A site that mixes exposed isoleucines with lysines and acidic side chains poses two chemical problems at once: a binder has to cover the nonpolar surface, and it has to leave the neighbouring charges with either a partner or access to water. Such a site, on a DUF2442 domain-containing protein from Bacteroidota, was the target for this antibody Fv. All structures and binding effects described here were computed by a predictive model, and none was measured at the bench.

Target sequence: MNTLKNKKTDIRAKDPIDILVFEKGLRIKKVIIDKELDLIGVILNNGKILESKISHYPKLKNAPEQELEKWQLISKGIGITWENLDEDLSVKGFIHTVAINEMLEHLQSSTNLGRATV

Starting design: VH: QVQLQQSGPRLVRPSQTLSLTCAISGDSISNDIVQWSWIRQSPSRGLEWLGRTSYASEWINDYAVSVKSRITVNPDTSRNQFTLQLNSVTPEDTALYYCARFEYGSDPQEEDIVYWGQGTLVTVSS VL: QSALTQPASVSGSPGQSITISCTGTSSDKVEIIFVSWYQQHPDKAPKVLLYEVSKRPSGVSSRFSGSKSGNTASLTISGLQAEDQADYHCSSLSFDKGTVFGGGTKLTVL

The two are predicted to dock like this:
């Protein structure tokens, strides 16, 4: 089982999200939908919860809640599918979107953040 | 059907390590759709989640911030059990300790299921 | 303290309906999203009554119902019975902590 050189140059070994998903086995166990709060969340197999907004996903944002609740996990939580809405989200993609949106929110509120923090 | 049987000492001296065991019957600790947790209950703090272990490609542990520096949850596949170790205890760690098995439904039609152990009252005192 | 606020105690007479509230505290920025309710009799482990706000597991009486409005969830027990005398705990999800709990409510049946 010796792929030494390829393993060391694998782009997944350099990407923290790839490490979490492919080496640490991070997976989605449950999807949380609350359209009143514009909330889509996932419970991961390590018990942590990631939260995003339904409105960040073009194919989900205008769907009624009862259609959003028709989610199914694929590949034991590598991803989520809504066959009725023709939308798939991977656990990696979801993590990436959450991280990017949190960073953008932080940068857009930097002056307010400076006043809100102690 | 699924049962969680707790064991361990009920009296621990300050600065020592609290160690409890949760034996599983009716399921495998390596079940990759469940999470194995420790929760405690005290009059001053109510119910408090301490940590969990779960299996995926490898064992994944997660611990509450309040105890993260002192806690270890260890699976033992050969005995089909998992343990709690809480180091450097103080009288504030006196509580009723529960282990729990949590299983999320895999789609909206499937209910979530939780089983609790019987509880172990641990007193931390000189 | 507790991330969720519950009244310390409530009471009611047999046959009446009572409601127990569970509110996210602003100091912890806890959003009430998937509230669960647990019943706990003396010297027993907690038992799930409701999860995901209003979903009732198999074997739980339809006398127990749940709802949510804004940042407050409610457990309603209709047709109160003596066996309902117990402690009741709410829980909610948290971004970095998993499940957080309220301080609990003691229900006395008069």
């Amino acid at each position: 089982m010796n792929t030494l050189k390829n393993k060391k140059t694998d782009i997944r070994a350099k990407d923290p999200i790839d490490i979490l998903v492919f080496e640490k086995g991070l997976r989605i166990k449950k999807v949380i939908i609350d359209k009143e709060l514009d909330l889509i969340g996932v419970i991961l197999n390590n018990g942590k919860i990631l939260e995003s907004k339904i409105s960040h996903y073009p194919k989900l944002k205008n769907a009624p809640e009862q259609e959003l609740e028709k989610w199914q996990l694929i590949s034991k939580g590598i991803g989520i599918t809504w066959e009725n809405l023709d939308e798939d989200l991977s656990v990696k993609g979801f993590i990436h979107t959450v991280a990017i949106n949190e960073m953008l929110e932080h940068l857009q509120s930097s002056t307010n953040l400076g006043r809100a923090t102690v | 059907q699924v049962q969680l049987q707790q064991s361990g000492p009920r009296l621990v001296r300050p600065s020592q390590t609290l160690s409890l065991t949760c034996a599983i019957s009716g399921d495998s600790i390596s079940n990759d759709i469940v999470q194995w947790s420790w929760i405690r209950q005290s009059p001053s703090r109510g119910l408090e989640w301490l940590g969990r272990t779960s299996y995926a490609s490898e064992w994944i542990n997660d611990y509450a911030v309040s105890v993260k520096s002192r806690i270890t949850v260890n699976p033992d596949t050969s005995r089909n059990q998992f343990t709690l170790q809480l180091n450097s205890v103080t009288p504030e760690d006196t509580a009723l300790y529960y282990c729990a098995r949590f299983e999320y439904g895999s789609d909206p039609q499937e209910e979530d299921i939780v089983y609790w152990g019987q509880g172990t009252l641990v007193t931390v005192s000189s | 303290q507790s991330a969720l606020t519950q009244p310390a105690s409530v009471s009611g007479s047999p046959g009446q309906s009572i409601t127990i509230s569970c509110t996210g505290t602003s100091s912890d920025k806890v959003e009430i999203i998937f509230v669960s309710w647990y019943q706990q009799h003396p010297d027993k482990a907690p038992k799930v009554l409701l999860y995901e706000v209003s979903k009732r597991p198999s074997g739980v009486s339809s006398r127990f119902s749940g709802s949510k409005s804004g940042n407050t969830a409610s457990l309603t027990i209709s047709g109160l019975q003596a066996e309902d005398q117990a402690d009741y705990h709410c829980s909610s999800l948290s971004f970095d902590k998993g499940t957080v709990f309220g301080g609990g409510t003691k229900l006395t049946v008069l």

Residues were numbered sequentially along each chain, without an antibody numbering scheme. Binder residues are marked heavy or light.

## Variant 1: light p.Leu93Arg

The predicted verdict on light p.Leu93Arg was essentially unchanged binding. In CDR-L3, the leucine had rested against target Ile49. Arginine kept that contact, reached target Ile43 and hydrogen-bonded to the backbone of target Gly47. The pose shifted, adding a backbone hydrogen bond between heavy Ser106 and target Leu73. The cost of placing a charge among isoleucines may have cancelled these gains, and the starting design stayed.

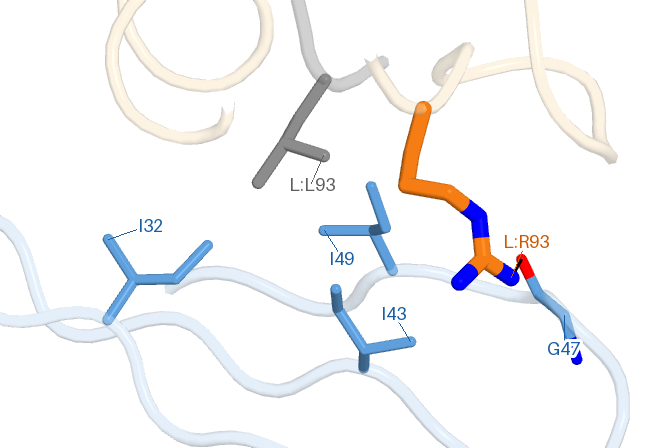
Light p.Leu93Arg, with the old side chain in gray, the new one in orange, and target Ile32, Ile43, Gly47 and Ile49 in blue. Only one of the repeated predictions is pictured each time, with dashes for its possible hydrogen bonds; the text follows the consensus of the predictions, so the two can differ.

## Variant 2: light p.Leu93Phe

Modelled engagement of the target by the light p.Leu93Phe variant intensified. The ring lay against target Ile43, whereas leucine had touched Ile49. The pose moved as well: heavy Asp32 and Ile33 reached target Lys76 and heavy Ala56 met target Gly25, while heavy Tyr104 left target Ile43. A large, uncharged side chain plausibly suited this nonpolar patch, though the repositioning may also have contributed. This became the best design so far.

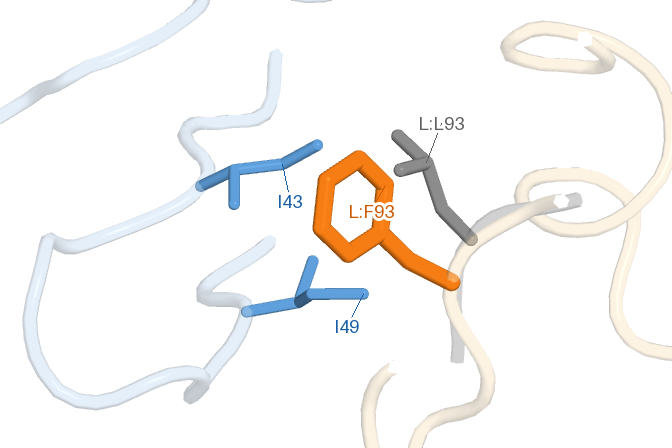
Light p.Leu93Phe beside target Ile43 and Ile49, with the old binder laid onto the new pose.

## Variant 3: heavy p.Ile33Tyr

With heavy p.Ile33Tyr applied, predicted binding was maintained. Both residues at this CDR-H1 position leaned on target Lys76, and the tyrosine hydroxyl found no partner. Either side chain apparently offered enough surface for the lysine, so isoleucine was retained.

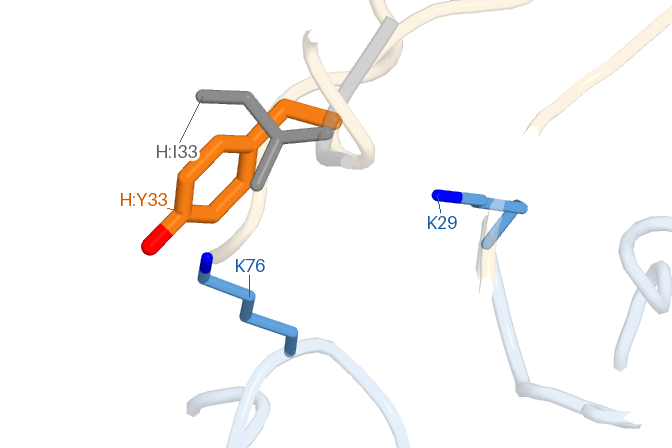
Heavy p.Ile33Tyr with target Lys29 and Lys76.

## Variant 4: light p.Phe95Tyr

Next came light p.Phe95Tyr, which made no appreciable difference to computed binding. The CDR-L3 ring still covered target Ile49 and Glu51, and its new hydroxyl hydrogen-bonded to that glutamate. Light Phe34 also gained contact with target Gly41 and Ile49. A surface hydrogen bond often just replaces one to water, which could explain the flat result. The change was not kept.

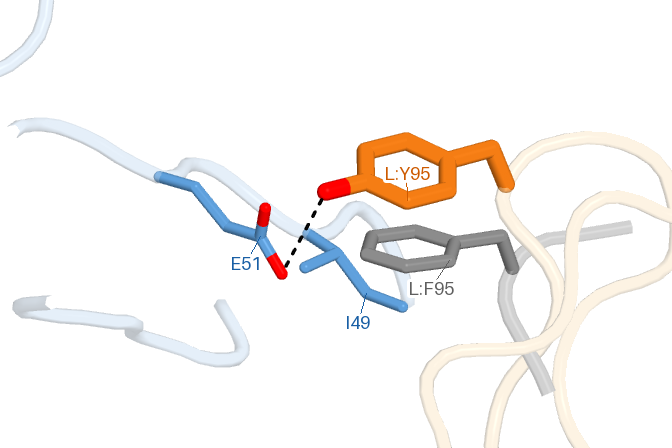
Light p.Phe95Tyr with target Ile49 and Glu51.

## Variant 5: heavy p.Tyr104Lys

For heavy p.Tyr104Lys, the computed verdict was greatly reduced binding. The CDR-H3 tyrosine had lain against target Lys30, but the variant could not be placed reliably on the target, so its contacts were unknown. Trading a ring for a positive charge near target Lys29 and Lys30 probably removed packing and added repulsion. Tyrosine stayed.

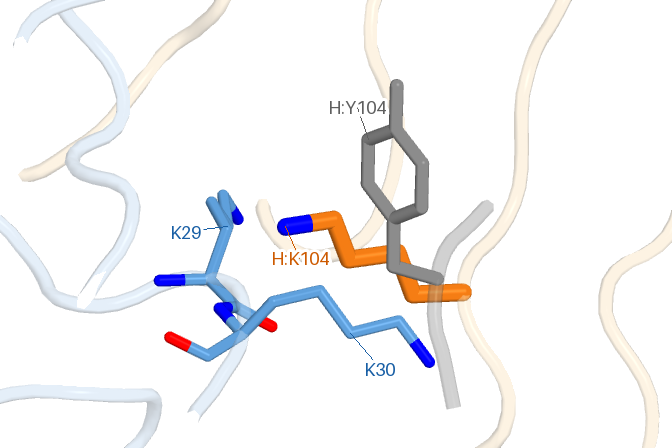
Heavy p.Tyr104Lys laid onto the earlier design's pose, with target Lys29 and Lys30.

## Variant 6: heavy p.Ala56Ser

Predicted engagement by the heavy p.Ala56Ser variant persisted at about the same level. In CDR-H2, alanine had touched target Gly25 and Arg27. Serine stayed against the glycine and hydrogen-bonded to its backbone, but no longer touched the arginine. This looked like an even trade between two small residues, and alanine was kept.

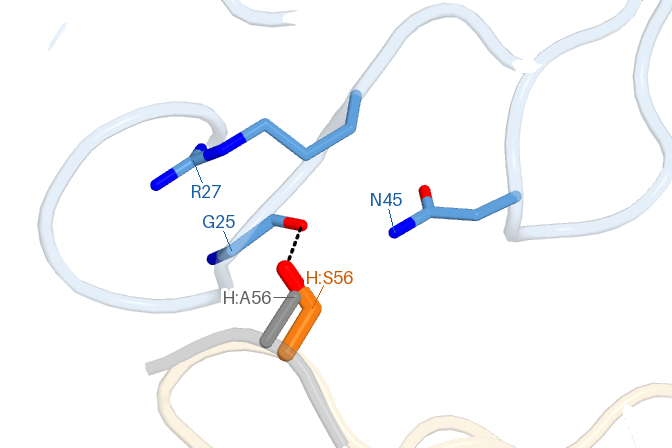
Heavy p.Ala56Ser with target Gly25, Arg27 and Asn45.

## Variant 7: heavy p.Ser106Phe

With heavy p.Ser106Phe in place, binding was expected to fall sharply. This CDR-H3 serine had sat against target Leu73, their backbones joined by a hydrogen bond. The variant gave no trustworthy arrangement of the complex and was dropped. Backbone pairing requires a close approach, which a bulky ring may have prevented despite its chemical match with leucine.

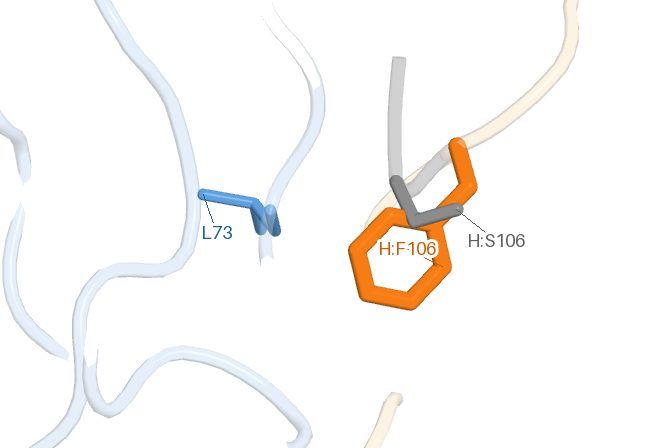
Heavy p.Ser106Phe laid onto the earlier design's pose, with target Leu73.

## Variant 8: heavy p.Ala56Asp

Another change in CDR-H2 was heavy p.Ala56Asp. It severely hurt predicted binding and was discarded. Alanine had fitted against target Gly25 and Arg27, whereas aspartate left the binding mode uncertain. A nearby arginine might seem to invite an acid, but since neutral serine was tolerated, the carboxylate was perhaps too large or too costly to dehydrate beside the target backbone.

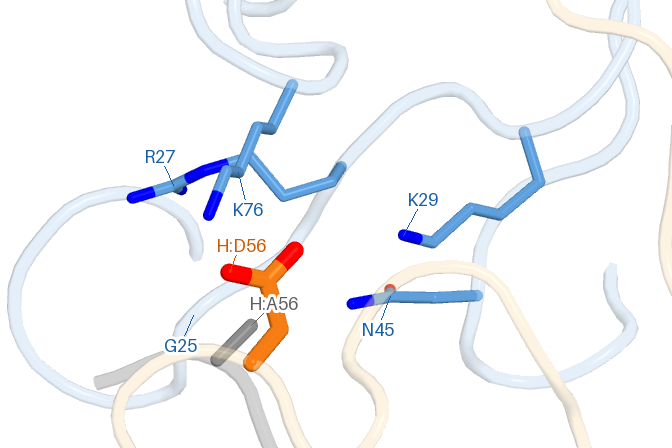
Heavy p.Ala56Asp laid onto the earlier design's pose, with target Gly25, Arg27, Lys29, Asn45 and Lys76.

## Variant 9: heavy p.Ile60Tyr

The modelled verdict on heavy p.Ile60Tyr was reduced binding. The CDR-H2 isoleucine had spanned target Gly25, Asn45 and Asn46. Tyrosine instead lay against target Lys24 and hydrogen-bonded to its backbone, while heavy Ile33 lost target Lys76 and heavy Ala56 lost target Gly25. The new bond seemingly could not repay the loss of packing across two target loops, and isoleucine remained.

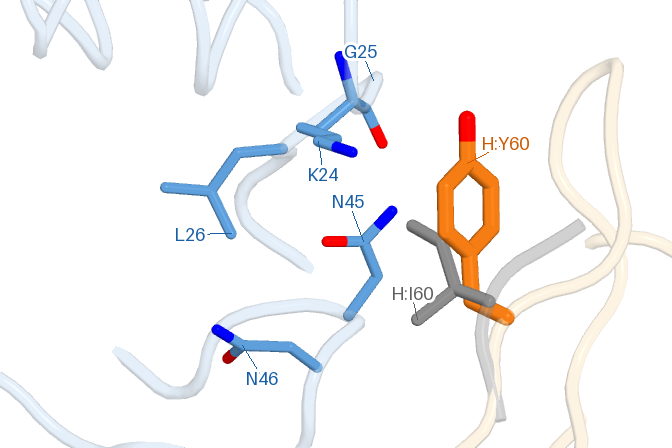
Heavy p.Ile60Tyr with target Lys24, Gly25, Leu26, Asn45 and Asn46.

## Variant 10: heavy p.Asp107Ser

Engagement by the heavy p.Asp107Ser variant strengthened in the prediction. Aspartate and serine both touched target Gln72 from CDR-H3, so the contacts did not explain the gain. One possibility was that a small neutral residue cost less to withdraw from water than a carboxylate with no salt bridge. The change joined light Phe93 in the best design so far.

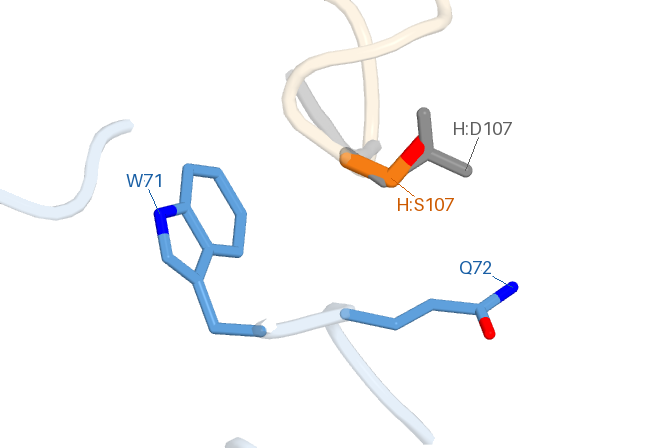
Heavy p.Asp107Ser with target Trp71 and Gln72.

## Variant 11: heavy p.Ser54Leu

With heavy p.Ser54Leu applied, computed binding was reduced. Like serine, leucine at this CDR-H2 position only grazed target Asn45. Elsewhere, heavy Arg52 gained a hydrogen bond to the backbone of target Asn46, and light Phe93 reached target Ile49. However, heavy Gln35 lost its bond to the backbone of target Asn45, and heavy Asp32 and Ile33 left target Lys76. The added bulk seemed to unsettle CDR-H1, so serine stayed.

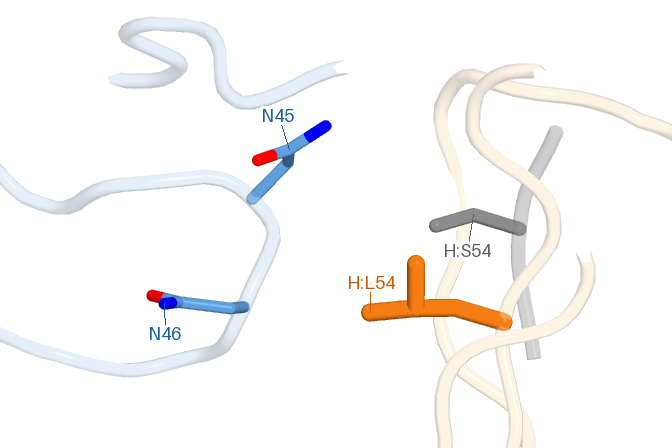
Heavy p.Ser54Leu with target Asn45 and Asn46.

## Variant 12: heavy p.Ile33Gly

Then there was heavy p.Ile33Gly, which hurt modelled binding. Isoleucine had supported target Lys76, whereas glycine merely brushed target Lys29. Heavy Gln35 lost its hydrogen bond to target Asn45 and heavy Ala56 parted from target Gly25 and Arg27, although the light chain gained some packing. Given that tyrosine was tolerated, this position appeared to need a substantial side chain. Isoleucine was kept.

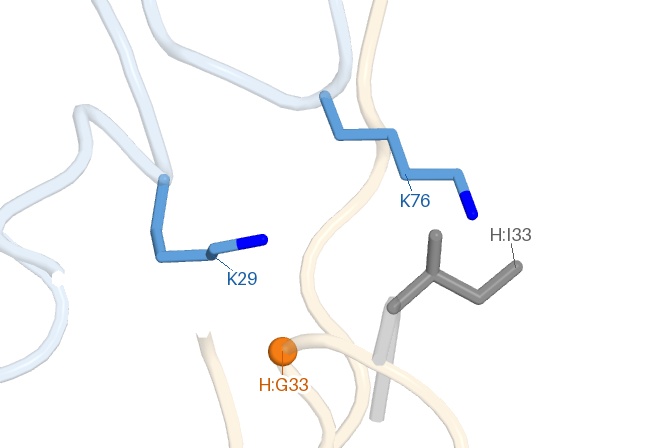
Heavy p.Ile33Gly with target Lys29 and Lys76.

## Variant 13: heavy p.Ser107Tyr

The verdict on heavy p.Ser107Tyr was weaker predicted binding. Tyrosine touched target Gln72 as serine had, but contacts lapsed between heavy Ile33 and target Lys76, heavy Ala56 and target Arg27, and light Val30 and target Ile32. Accommodating the ring may have eased other loops away from the target. Serine remained in the best design so far.

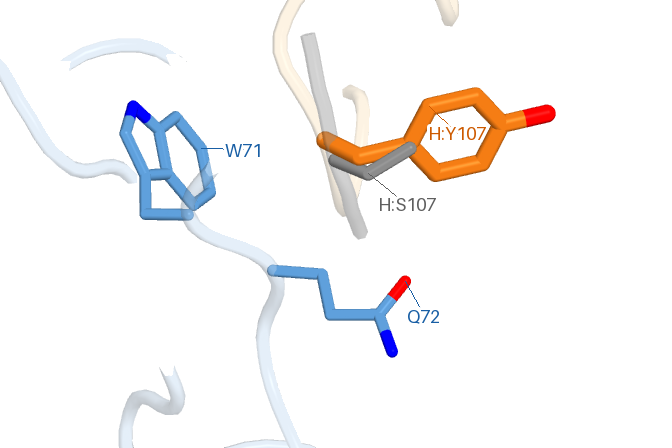
Heavy p.Ser107Tyr with target Trp71 and Gln72.

## Variant 14: light p.Phe34Leu

Computed engagement by the light p.Phe34Leu variant intensified. In CDR-L1, leucine met the same target residues as phenylalanine: Lys30, Ile32 and Ile43. Elsewhere, heavy Ala56 lost touch with target Arg27, so the contacts offered no clear reason for the gain. The smaller, branched side chain may have nested more comfortably among the isoleucines. The change was carried forward.

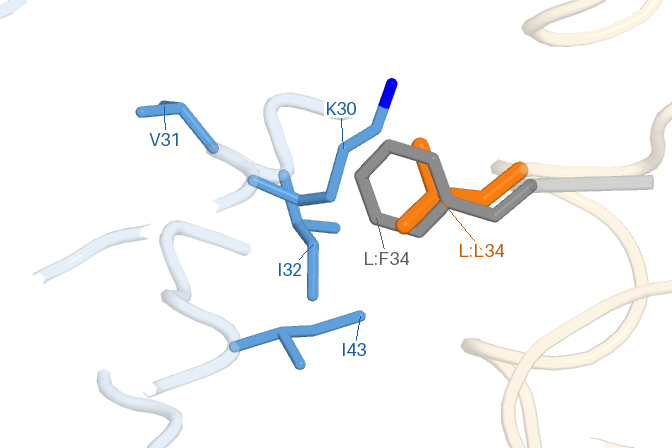
Light p.Phe34Leu with target Lys30, Val31, Ile32 and Ile43.

## Variant 15: heavy p.Pro108Leu

With heavy p.Pro108Leu introduced, binding was predicted to weaken. The CDR-H3 proline had rested on target Trp71, while leucine touched target Glu69 instead. Heavy Gln35 also lost its hydrogen bond to target Asn45, and light Phe93 its contact with target Lys30. Proline sits well against aromatic rings and restrains a loop, and either property could have mattered. It was retained.

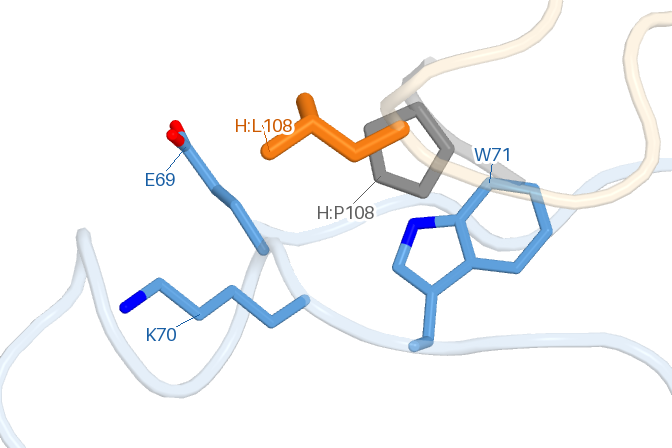
Heavy p.Pro108Leu with target Glu69, Lys70 and Trp71.

## The resulting design

The overall best was variant 14, which carried heavy p.Asp107Ser and light p.Phe34Leu/p.Leu93Phe. It ranked far above the starting design in predicted binding, and its interface was modelled with confidence.

Final design: VH: QVQLQQSGPRLVRPSQTLSLTCAISGDSISNDIVQWSWIRQSPSRGLEWLGRTSYASEWINDYAVSVKSRITVNPDTSRNQFTLQLNSVTPEDTALYYCARFEYGSSPQEEDIVYWGQGTLVTVSS VL: QSALTQPASVSGSPGQSITISCTGTSSDKVEIILVSWYQQHPDKAPKVLLYEVSKRPSGVSSRFSGSKSGNTASLTISGLQAEDQADYHCSSFSFDKGTVFGGGTKLTVL

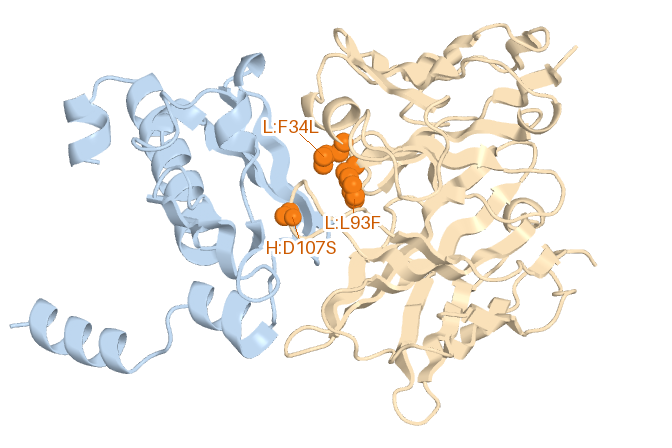
The whole final complex, with the target in pale blue, the binder in pale orange and the side chains that differ from the start as orange spheres.

## What this target wants from a binder

The predictions favored fitted, nonpolar cover for target Ile32, Ile43 and Ile49: leucine at light 34, phenylalanine at light 93, and phenylalanine or tyrosine at light 95. Around that patch, the final model paired target Lys30 with heavy Asp112 and light Glu52, target Lys76 with heavy Asp32, and target Asp34 with light Lys68, although no variant tested these salt bridges directly.

In CDR-H3, they favored tyrosine at heavy 104 against target Lys30, serines at heavy 106 and 107 along target Leu73 and Gln72, and proline at heavy 108 on target Trp71. Heavy 33 did best with a sizeable side chain for target Lys76, heavy 60 with isoleucine, and heavy 54 and 56 with small neutral residues.

The changes most worth avoiding, by predicted loss, were a positive charge at heavy 104, an acid at heavy 56 and a bulky ring at heavy 106. Extra bulk at heavy 54, 60, 107 or 108 and glycine at heavy 33 were also unfavorable. An added hydrogen bond was not enough to improve predicted binding, and the gains came from uncharged side chains whose size appeared to suit their place.